Interviewer: The target is a nucleotidyltransferase domain-containing protein from a Deltaproteobacteria bacterium: MRKVNHKISMDSRIKKILRSLRKYNPEKVILFGSHAKRSYDKYSDIDLIIIKKTRKRFLNRIKEVLEIIKPDYPIDILVYTPEEFQRMISKRNPFIEFVIKEGKLIYEKSRIRIKTLV

The starting minibinder is: SAQEALLEVIERINPDLAEQVREAFEEADQGKFEISSSTIFKAVREATDDPEMRRVLERFEREHRELVAAGASSEAGIELLARLLRRYLESR

The two are predicted to dock like this:
């Protein structure tokens, strides 16, 4: 059961997470899990999918992010490279399809787009 | 031990993942990084496309929630994952 104060603290947690991740320089951050309408993740307050260019092995990526965020609350983190994420999408990976449908994109790195200036 | 049992079954599924989990357990023994059975579960899910594996992992997720609610140790979760993955391998 959640209180109103916890909901306000959740918004603050997300903002703090995004500030801490700026130097990490991810491509995308997706909020997923217990804040979605599906309630299977009742044991975690925050679930993040991070898209990051990296050569680190899967579990070392998670360790690195936990050391950056230093959470004092339950949080689940998965980190994929852009190539891994795209491959899972193209293969119709059921977990990634669910994340795309239910998750919220809370950060995306700005890209320079050249438009025709007429 | 639960860690050794889990490593044995993960090796049969994905040797590279088993190496990563072994390194993470070694870091935990040094007091640096503690890996959870939930994190390992997610890694196994990402390493497999077998429909039967997805059912096994759904069962893990359900039973693991019960362990956490009951206050069970992190080792209990590792033991549960190892047991379910072994059952999967033996049924193939």
């Amino acid at each position: 059961m959640r209180k109103v104060n916890h909901k306000i603290s959740m918004d603050s947690r997300i903002k703090k997470i995004l500030r801490s991740l700026r130097k990490y320089n991810p491509e995308k951050v997706i909020l997923f899990g217990s804040h979605a309408k599906r309630s299977y993740d009742k044991y975690s307050d925050i679930d993040l999918i991070i898209i990051k260019k990296t050569r680190k092995r899967f579990l070392n990526r998670i360790k690195e992010v936990l050391e950056i965020i230093k959470p004092d609350y339950p949080i689940d983190i998965l980190v994929y490279t852009p190539e891994e994420f795209q491959r899972m999408i193209s293969k119709r990976n059921p977990f990634i399809e669910f994340v795309i449908k239910e998750g919220k994109l809370i950060y995306e790195k700005s890209r320079i787009r050249i438009k025709t200036l007429v | 031990s639960a860690q050794e049992a889990l490593l044995e079954v993960i090796e049969r599924i994905n040797p590279d993942l088993a190496e990563q989990v072994r390194e993470a357990f070694e870091e935990a023994d040094q007091g640096k990084f503690e890996i959870s059975s939930s994190t390992i579960f997610k890694a196994v899910r990402e390493a497999t496309d077998d429909p039967e594996m997805r059912r096994v992992l759904e069962r893990f997720e359900r039973e693991h929630r019960e362990l956490v609610a009951a206050g069970a140790s992190s080792e209990a979760g590792i033991e549960l994952l190892a047991r379910l993955l072994r059952r999967y391998l033996e049924s193939r």

All structures and binding effects here are computed, not measured.

The first step is Q20H/R54L. Binder Q20 rests against target R57 and L59 and hydrogen-bonds to the backbone of F58 and L59, while binder R54 grazes target P94. Is the pair predicted to help, hurt, or be neutral?

Designer: It is predicted to hurt, so the starting design stays. No reliable pose emerges. Losing the glutamine's hydrogen bonds is a plausible cause, though neither edit is isolated.

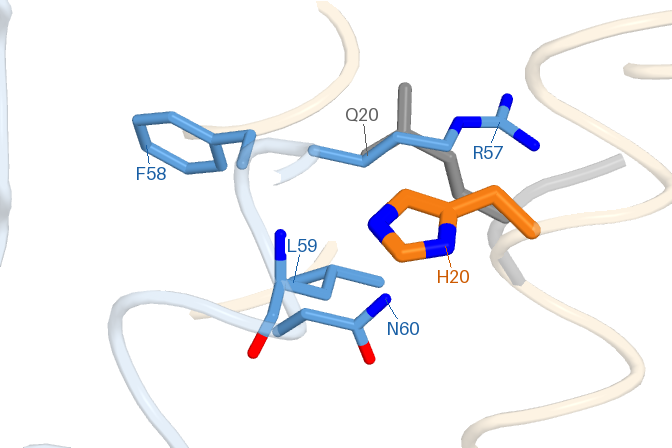
Q20H, with the old side chain gray, the new one orange, and target R57, F58, L59 and N60 blue. Only one of the repeated predictions is pictured each time, with dashes for its possible hydrogen bonds; a bond that most other predictions lack is treated as absent in the text.

Interviewer: Binder E27 forms a salt bridge with target K63, binder A43 lies against target F58 and L59, and binder R65 has no steady partner. Does E27Y/A43E/R65Q compromise recognition?

Designer: Yes, predicted recognition suffers, and the binder cannot be placed confidently. Breaking the salt bridge or putting a charge against hydrophobic residues could each contribute.

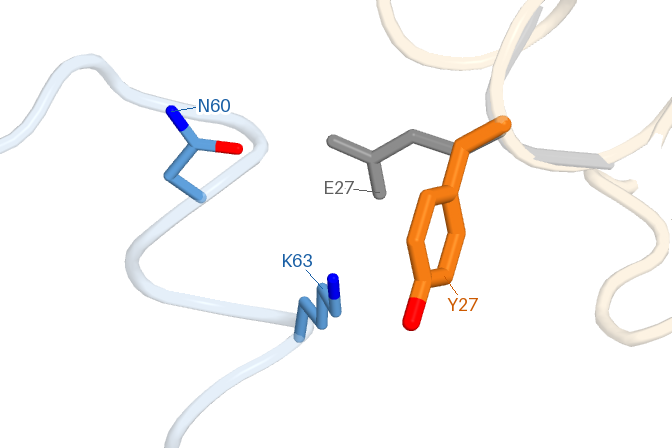
E27Y, laid onto the earlier pose, with target N60 and K63.

Interviewer: Binder R45 leans on target F95. Does R45Y lose or gain affinity?

Designer: Neither, as modelled. The pose shifts, and the tyrosine only brushes target N93 and P94. The starting design remains the incumbent.

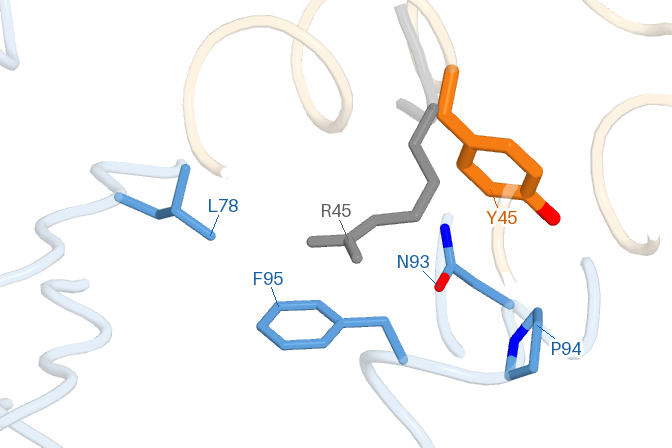
R45Y with target L78, N93, P94 and F95.

Interviewer: Assume R45W/E46S/D49N is introduced. Besides R45's contact, binder E46 touches and hydrogen-bonds to target Y80, while binder D49 has no steady contact. Is binding predicted to drop?

Designer: No, it is predicted to rise greatly, making this the incumbent. In a shifted pose, W45 sits against target F95 and F98. S46 keeps the Y80 contacts and touches F95, and both its backbone and N49 hydrogen-bond to target N93. Binder S38 and T39 gain hydrogen bonds to target D76, and binder K42 reaches target F32. The broad tryptophan ring probably suits the aromatic patch, and the small serine may allow a closer approach, but the credit belongs to the set.

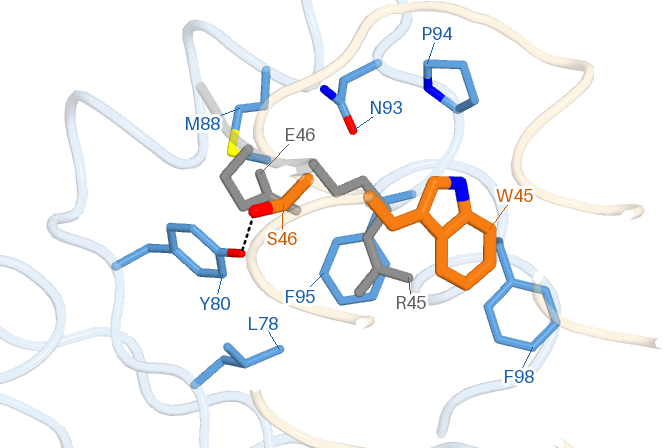
E46S and R45W with target Y80, N93, F95, F98 and their neighbours.

Interviewer: Binder F33 lies against target K63 and L66, and binder A69 has no stable contact. Would you classify F33I/A69E as affinity-enhancing, affinity-reducing, or neutral?

Designer: Affinity-enhancing in the prediction, and both edits carry forward. I33, in a loop, keeps those contacts and adds target E67, while E69 finds no steady partner. Binder I35 now meets target K63, and binder T39 and K42 add contacts with target D76. A smaller hydrophobic side chain may let the loop settle, though the edits are not separated.

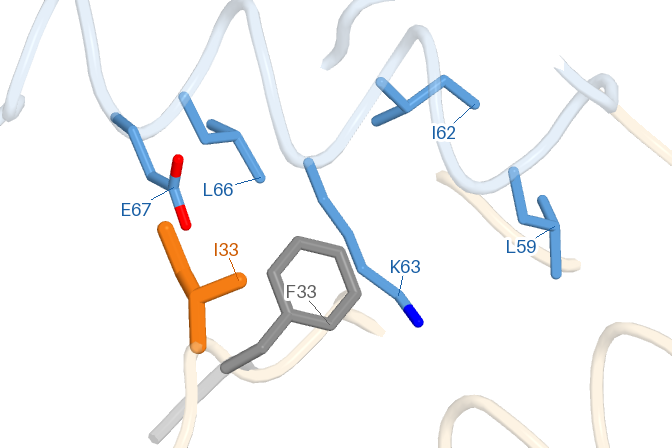
F33I with target L59, I62, K63, L66 and E67.

Interviewer: Binder N49 hydrogen-bonds to target N93. Does N49G help, hurt, or make no difference?

Designer: It is predicted to be neutral, so the incumbent stays. Glycine just skims target N93 and P94, and binder S46 loses its packing against target Y80. The asparagine's hydrogen bond appears dispensable.

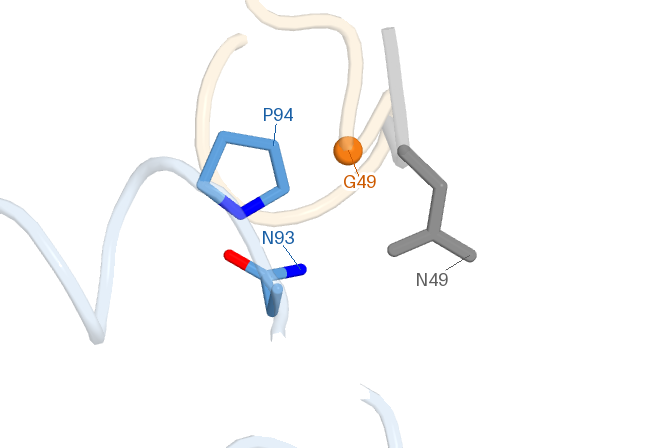
N49G with target N93 and P94.

Interviewer: Binder R54 rests on target F98 and forms a salt bridge with target E102. Does R54K compromise recognition?

Designer: No, predicted recognition is about the same, and the edit is not kept. Lysine retains F98 without the bridge, and binder L17 loses target L59. That salt bridge seems to contribute little.

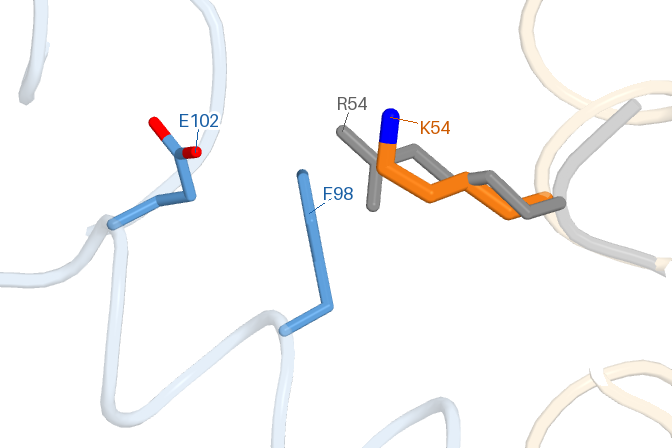
R54K with target F98 and E102.

Interviewer: Binder I40, in the third helix, has no steady target contact. Does I40L lose or gain affinity?

Designer: Neither is predicted, and the incumbent stands. Leucine also stays off the target, which may explain the tolerance, although binder S46 no longer nestles against target Y80.

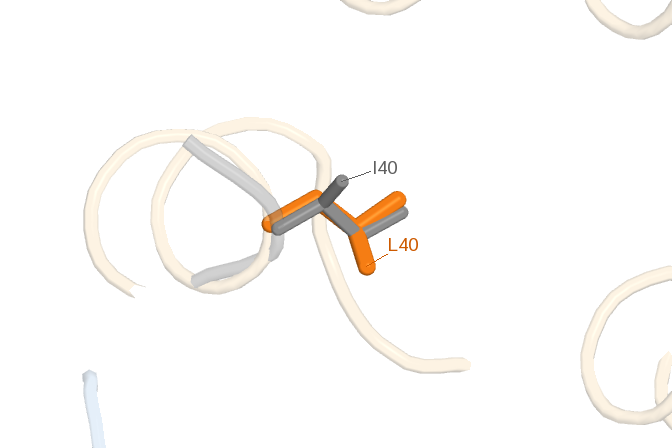
I40L, with no target residue close enough to draw.

Interviewer: Suppose Q20Y replaces the second-helix glutamine that bonds to the backbone of target F58 and L59. Is binding predicted to drop?

Designer: Yes, it is predicted to drop sharply, so Q20 stays. Tyrosine touches F58 but makes neither hydrogen bond. Binder D16 loses its salt bridge to target R57, and binder L17 and V21 lose L59. New packing of binder A24 on L59 and binder E27 on target K63 does not compensate. The bulky ring probably unseats this helix.

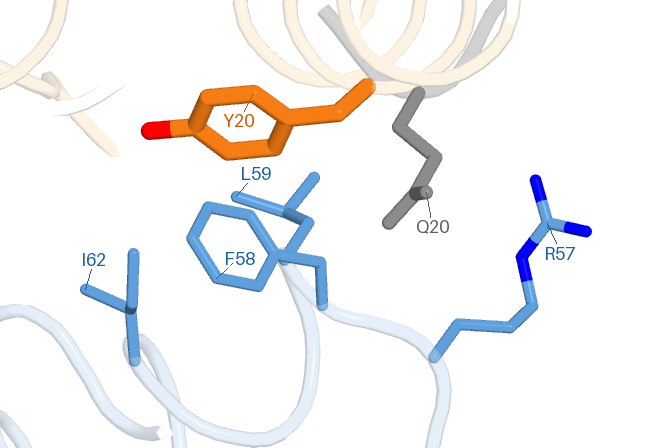
Q20Y with target R57, F58, L59 and I62.

Interviewer: Binder E34 grazes target L66, binder N49 bonds to target N93, and binder V68 contacts target Y43. How would you classify E34Y/N49H/V68S?

Designer: Affinity-reducing, as computed, so it is dropped. Y34 still only grazes L66, H49 rests against target K91 and N93 without the hydrogen bond, and S68 loses Y43. Binder I33 also loses target E67. The missing valine contact may matter, but no edit is isolated.

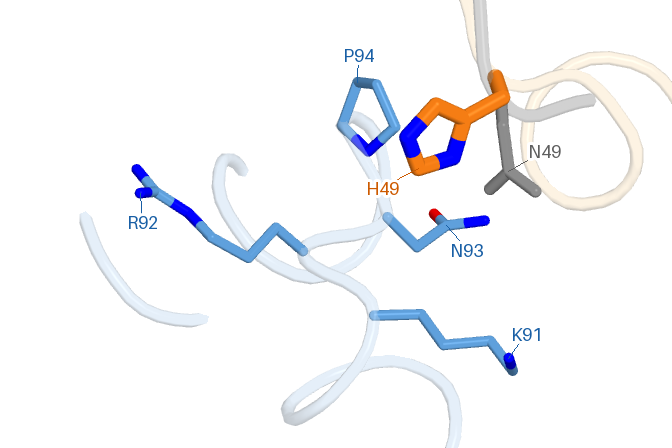
N49H with target K91, R92, N93 and P94.

Interviewer: Binder S38 hydrogen-bonds to target D76. How do you rate S38E?

Designer: It hurts predicted binding, and serine stays. Glutamate puts a negative charge beside D76, while binder T39 loses its backbone bond to that aspartate and binder K42 its packing there. Repulsion is the likely cause.

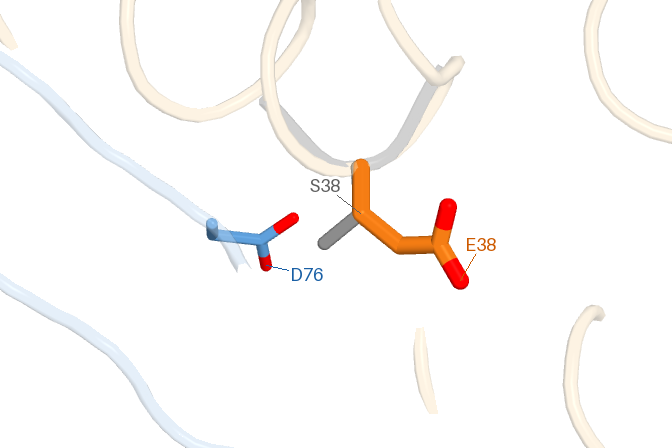
S38E with target D76.

Interviewer: Binder N49 bonds to target N93, and binder E69 has no steady partner. Does N49V/E69K compromise recognition?

Designer: No, modelled recognition is essentially unaffected, and the incumbent remains. V49 only brushes target P94, K69 meets target Y43, and binder S38 gains a hydrogen bond to target D45. Again, the N49 bond looks optional.

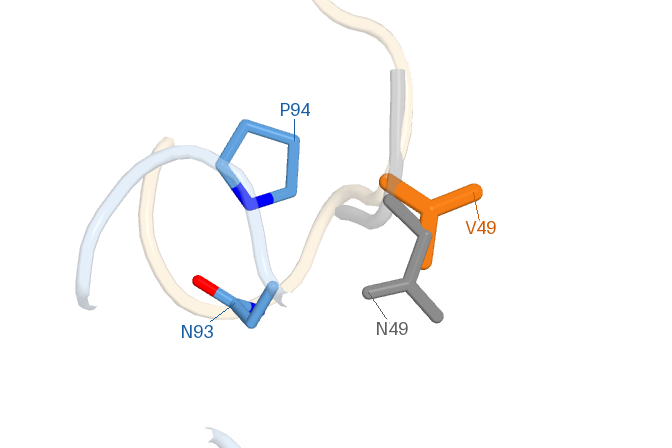
N49V with target N93 and P94.

Interviewer: Binder L57, in the fourth helix, makes glancing contact with target F98. Does L57S lose or gain affinity?

Designer: It gains predicted affinity and becomes the incumbent. The serine has no steady target contact, though binder S38 gains a hydrogen bond to target D45. That bond also appears in the previous, neutral step, so the contacts do not explain the gain.

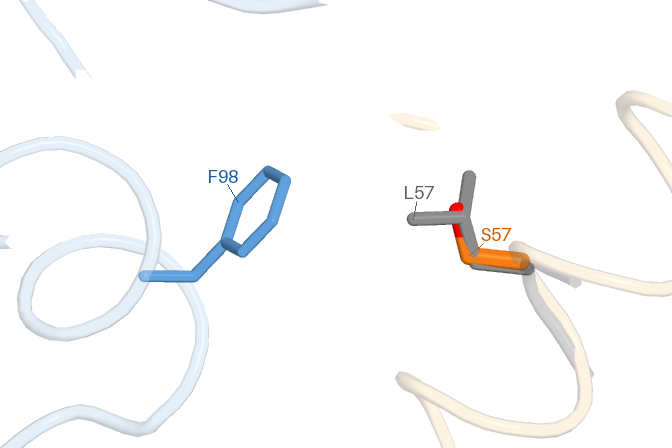
L57S with target F98.

Interviewer: Binder A24 lightly touches target L59 and K63. With A24S, is binding predicted to drop?

Designer: No, it is predicted to stay level, and alanine is retained. Serine makes the same light contacts. Binder S38 loses target D45, and binder V68 and E69 lose target Y43, suggesting those contacts are not essential.

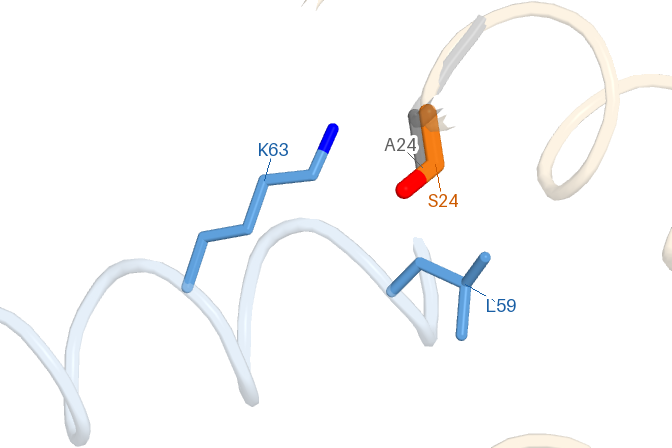
A24S with target L59 and K63.

Interviewer: Binder R12 and I40 have no steady contacts, while binder R54 engages target F98 and E102. How would you classify R12E/I40L/R54K?

Designer: Neutral in the prediction, so nothing carries forward. E12 stays clear of the target, L40 skims target L59, and K54 keeps F98 without the salt bridge. This agrees with the earlier single edits at 40 and 54.

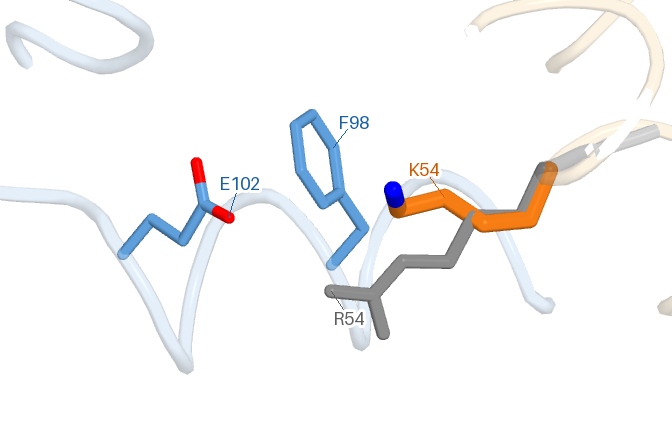
R54K with target F98 and E102.

Interviewer: Binder Q20 still touches target R57 and L59 and bonds to the F58 and L59 backbone. Is Q20L helpful, harmful, or neutral?

Designer: It is predicted to be harmful and is not kept. Leucine touches L59, but its side chain cannot hydrogen-bond. Binder D16 and E19 lose salt bridges to R57, and binder L17 loses L59. The glutamine's amide probably positions this whole stretch.

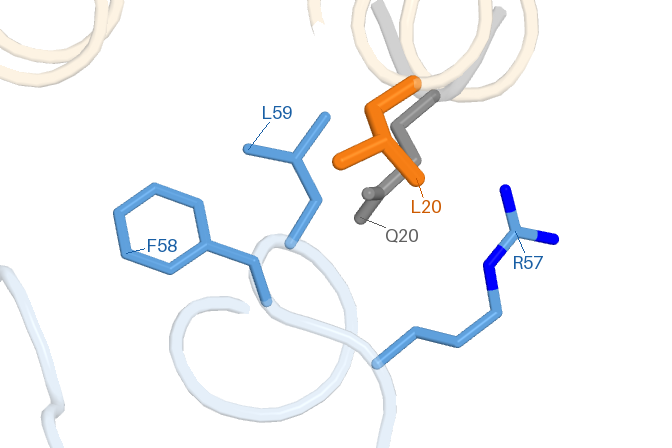
Q20L with target R57, F58 and L59.

Interviewer: Binder N14 sits in a loop without steady contact, and binder A24 grazes target L59 and K63. Does N14D/A24S compromise recognition?

Designer: No, predicted recognition holds, as does the incumbent. Neither position changes its contacts. Binder I35 gains target I62, while binder S38 loses target D45 and binder E69 loses target Y43, apparently with little net effect.

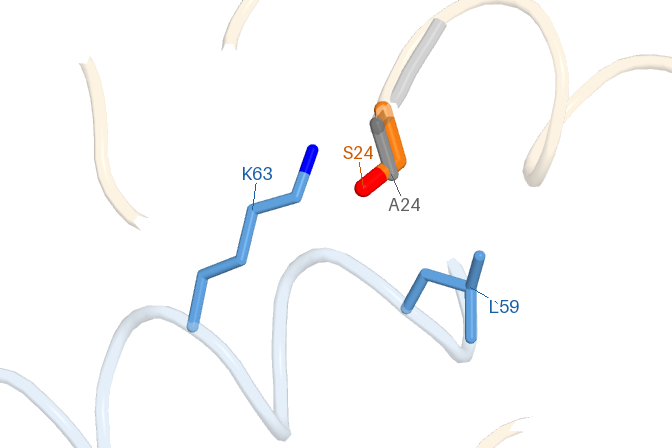
A24S with target L59 and K63.

Interviewer: Which design is best overall?

Designer: The one carrying F33I/R45W/E46S/D49N/L57S/A69E. It has a confidently modelled interface and is predicted to bind far better than the start: SAQEALLEVIERINPDLAEQVREAFEEADQGKIEISSSTIFKAVWSATNDPEMRRVSERFEREHRELVEAGASSEAGIELLARLLRRYLESR

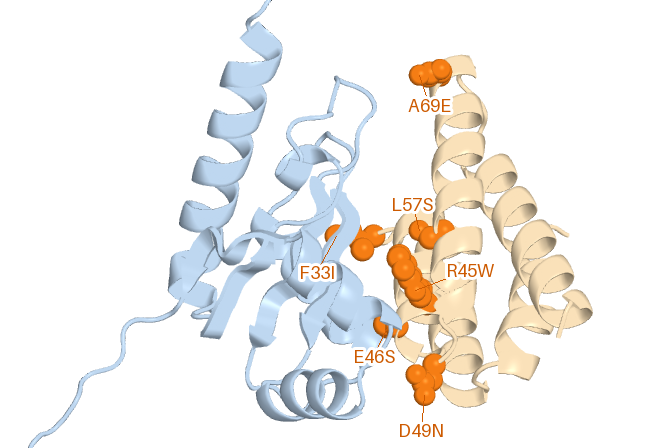
The final complex, with the target pale blue, the binder pale orange and the changed side chains as orange spheres.

Interviewer: What does this target want from a binder?

Designer: The predictions favor glutamine at binder position 20, bonding to the backbone of target F58 and L59. Around it, acidic binder residues 16, 19 and 23 pair with target R57, and 27 pairs with target K63. Hydrophobic binder residues 17, 21, 33, 35 and 43 cover the target helix running from F58 to E67.

Near target D76, they favor small hydroxyl side chains at binder 36, 38 and 39, with lysine at 42 bridging target D47 and D76. Tryptophan at 45, against target F95 and F98, and serine at 46, bonding to target Y80 and N93, are favored as part of a combined edit. Serine is preferred to leucine at binder 57 for unclear reasons, while 24, 40, 49 and 54 tolerate some substitution.

The predictions argue against trading Q20's amide for a ring or a hydrophobic chain, and against placing a negative charge beside target D76. Less certainly, they disfavor removing binder E27's salt bridge while putting a charge at 43, next to the target's hydrophobic F58 and L59.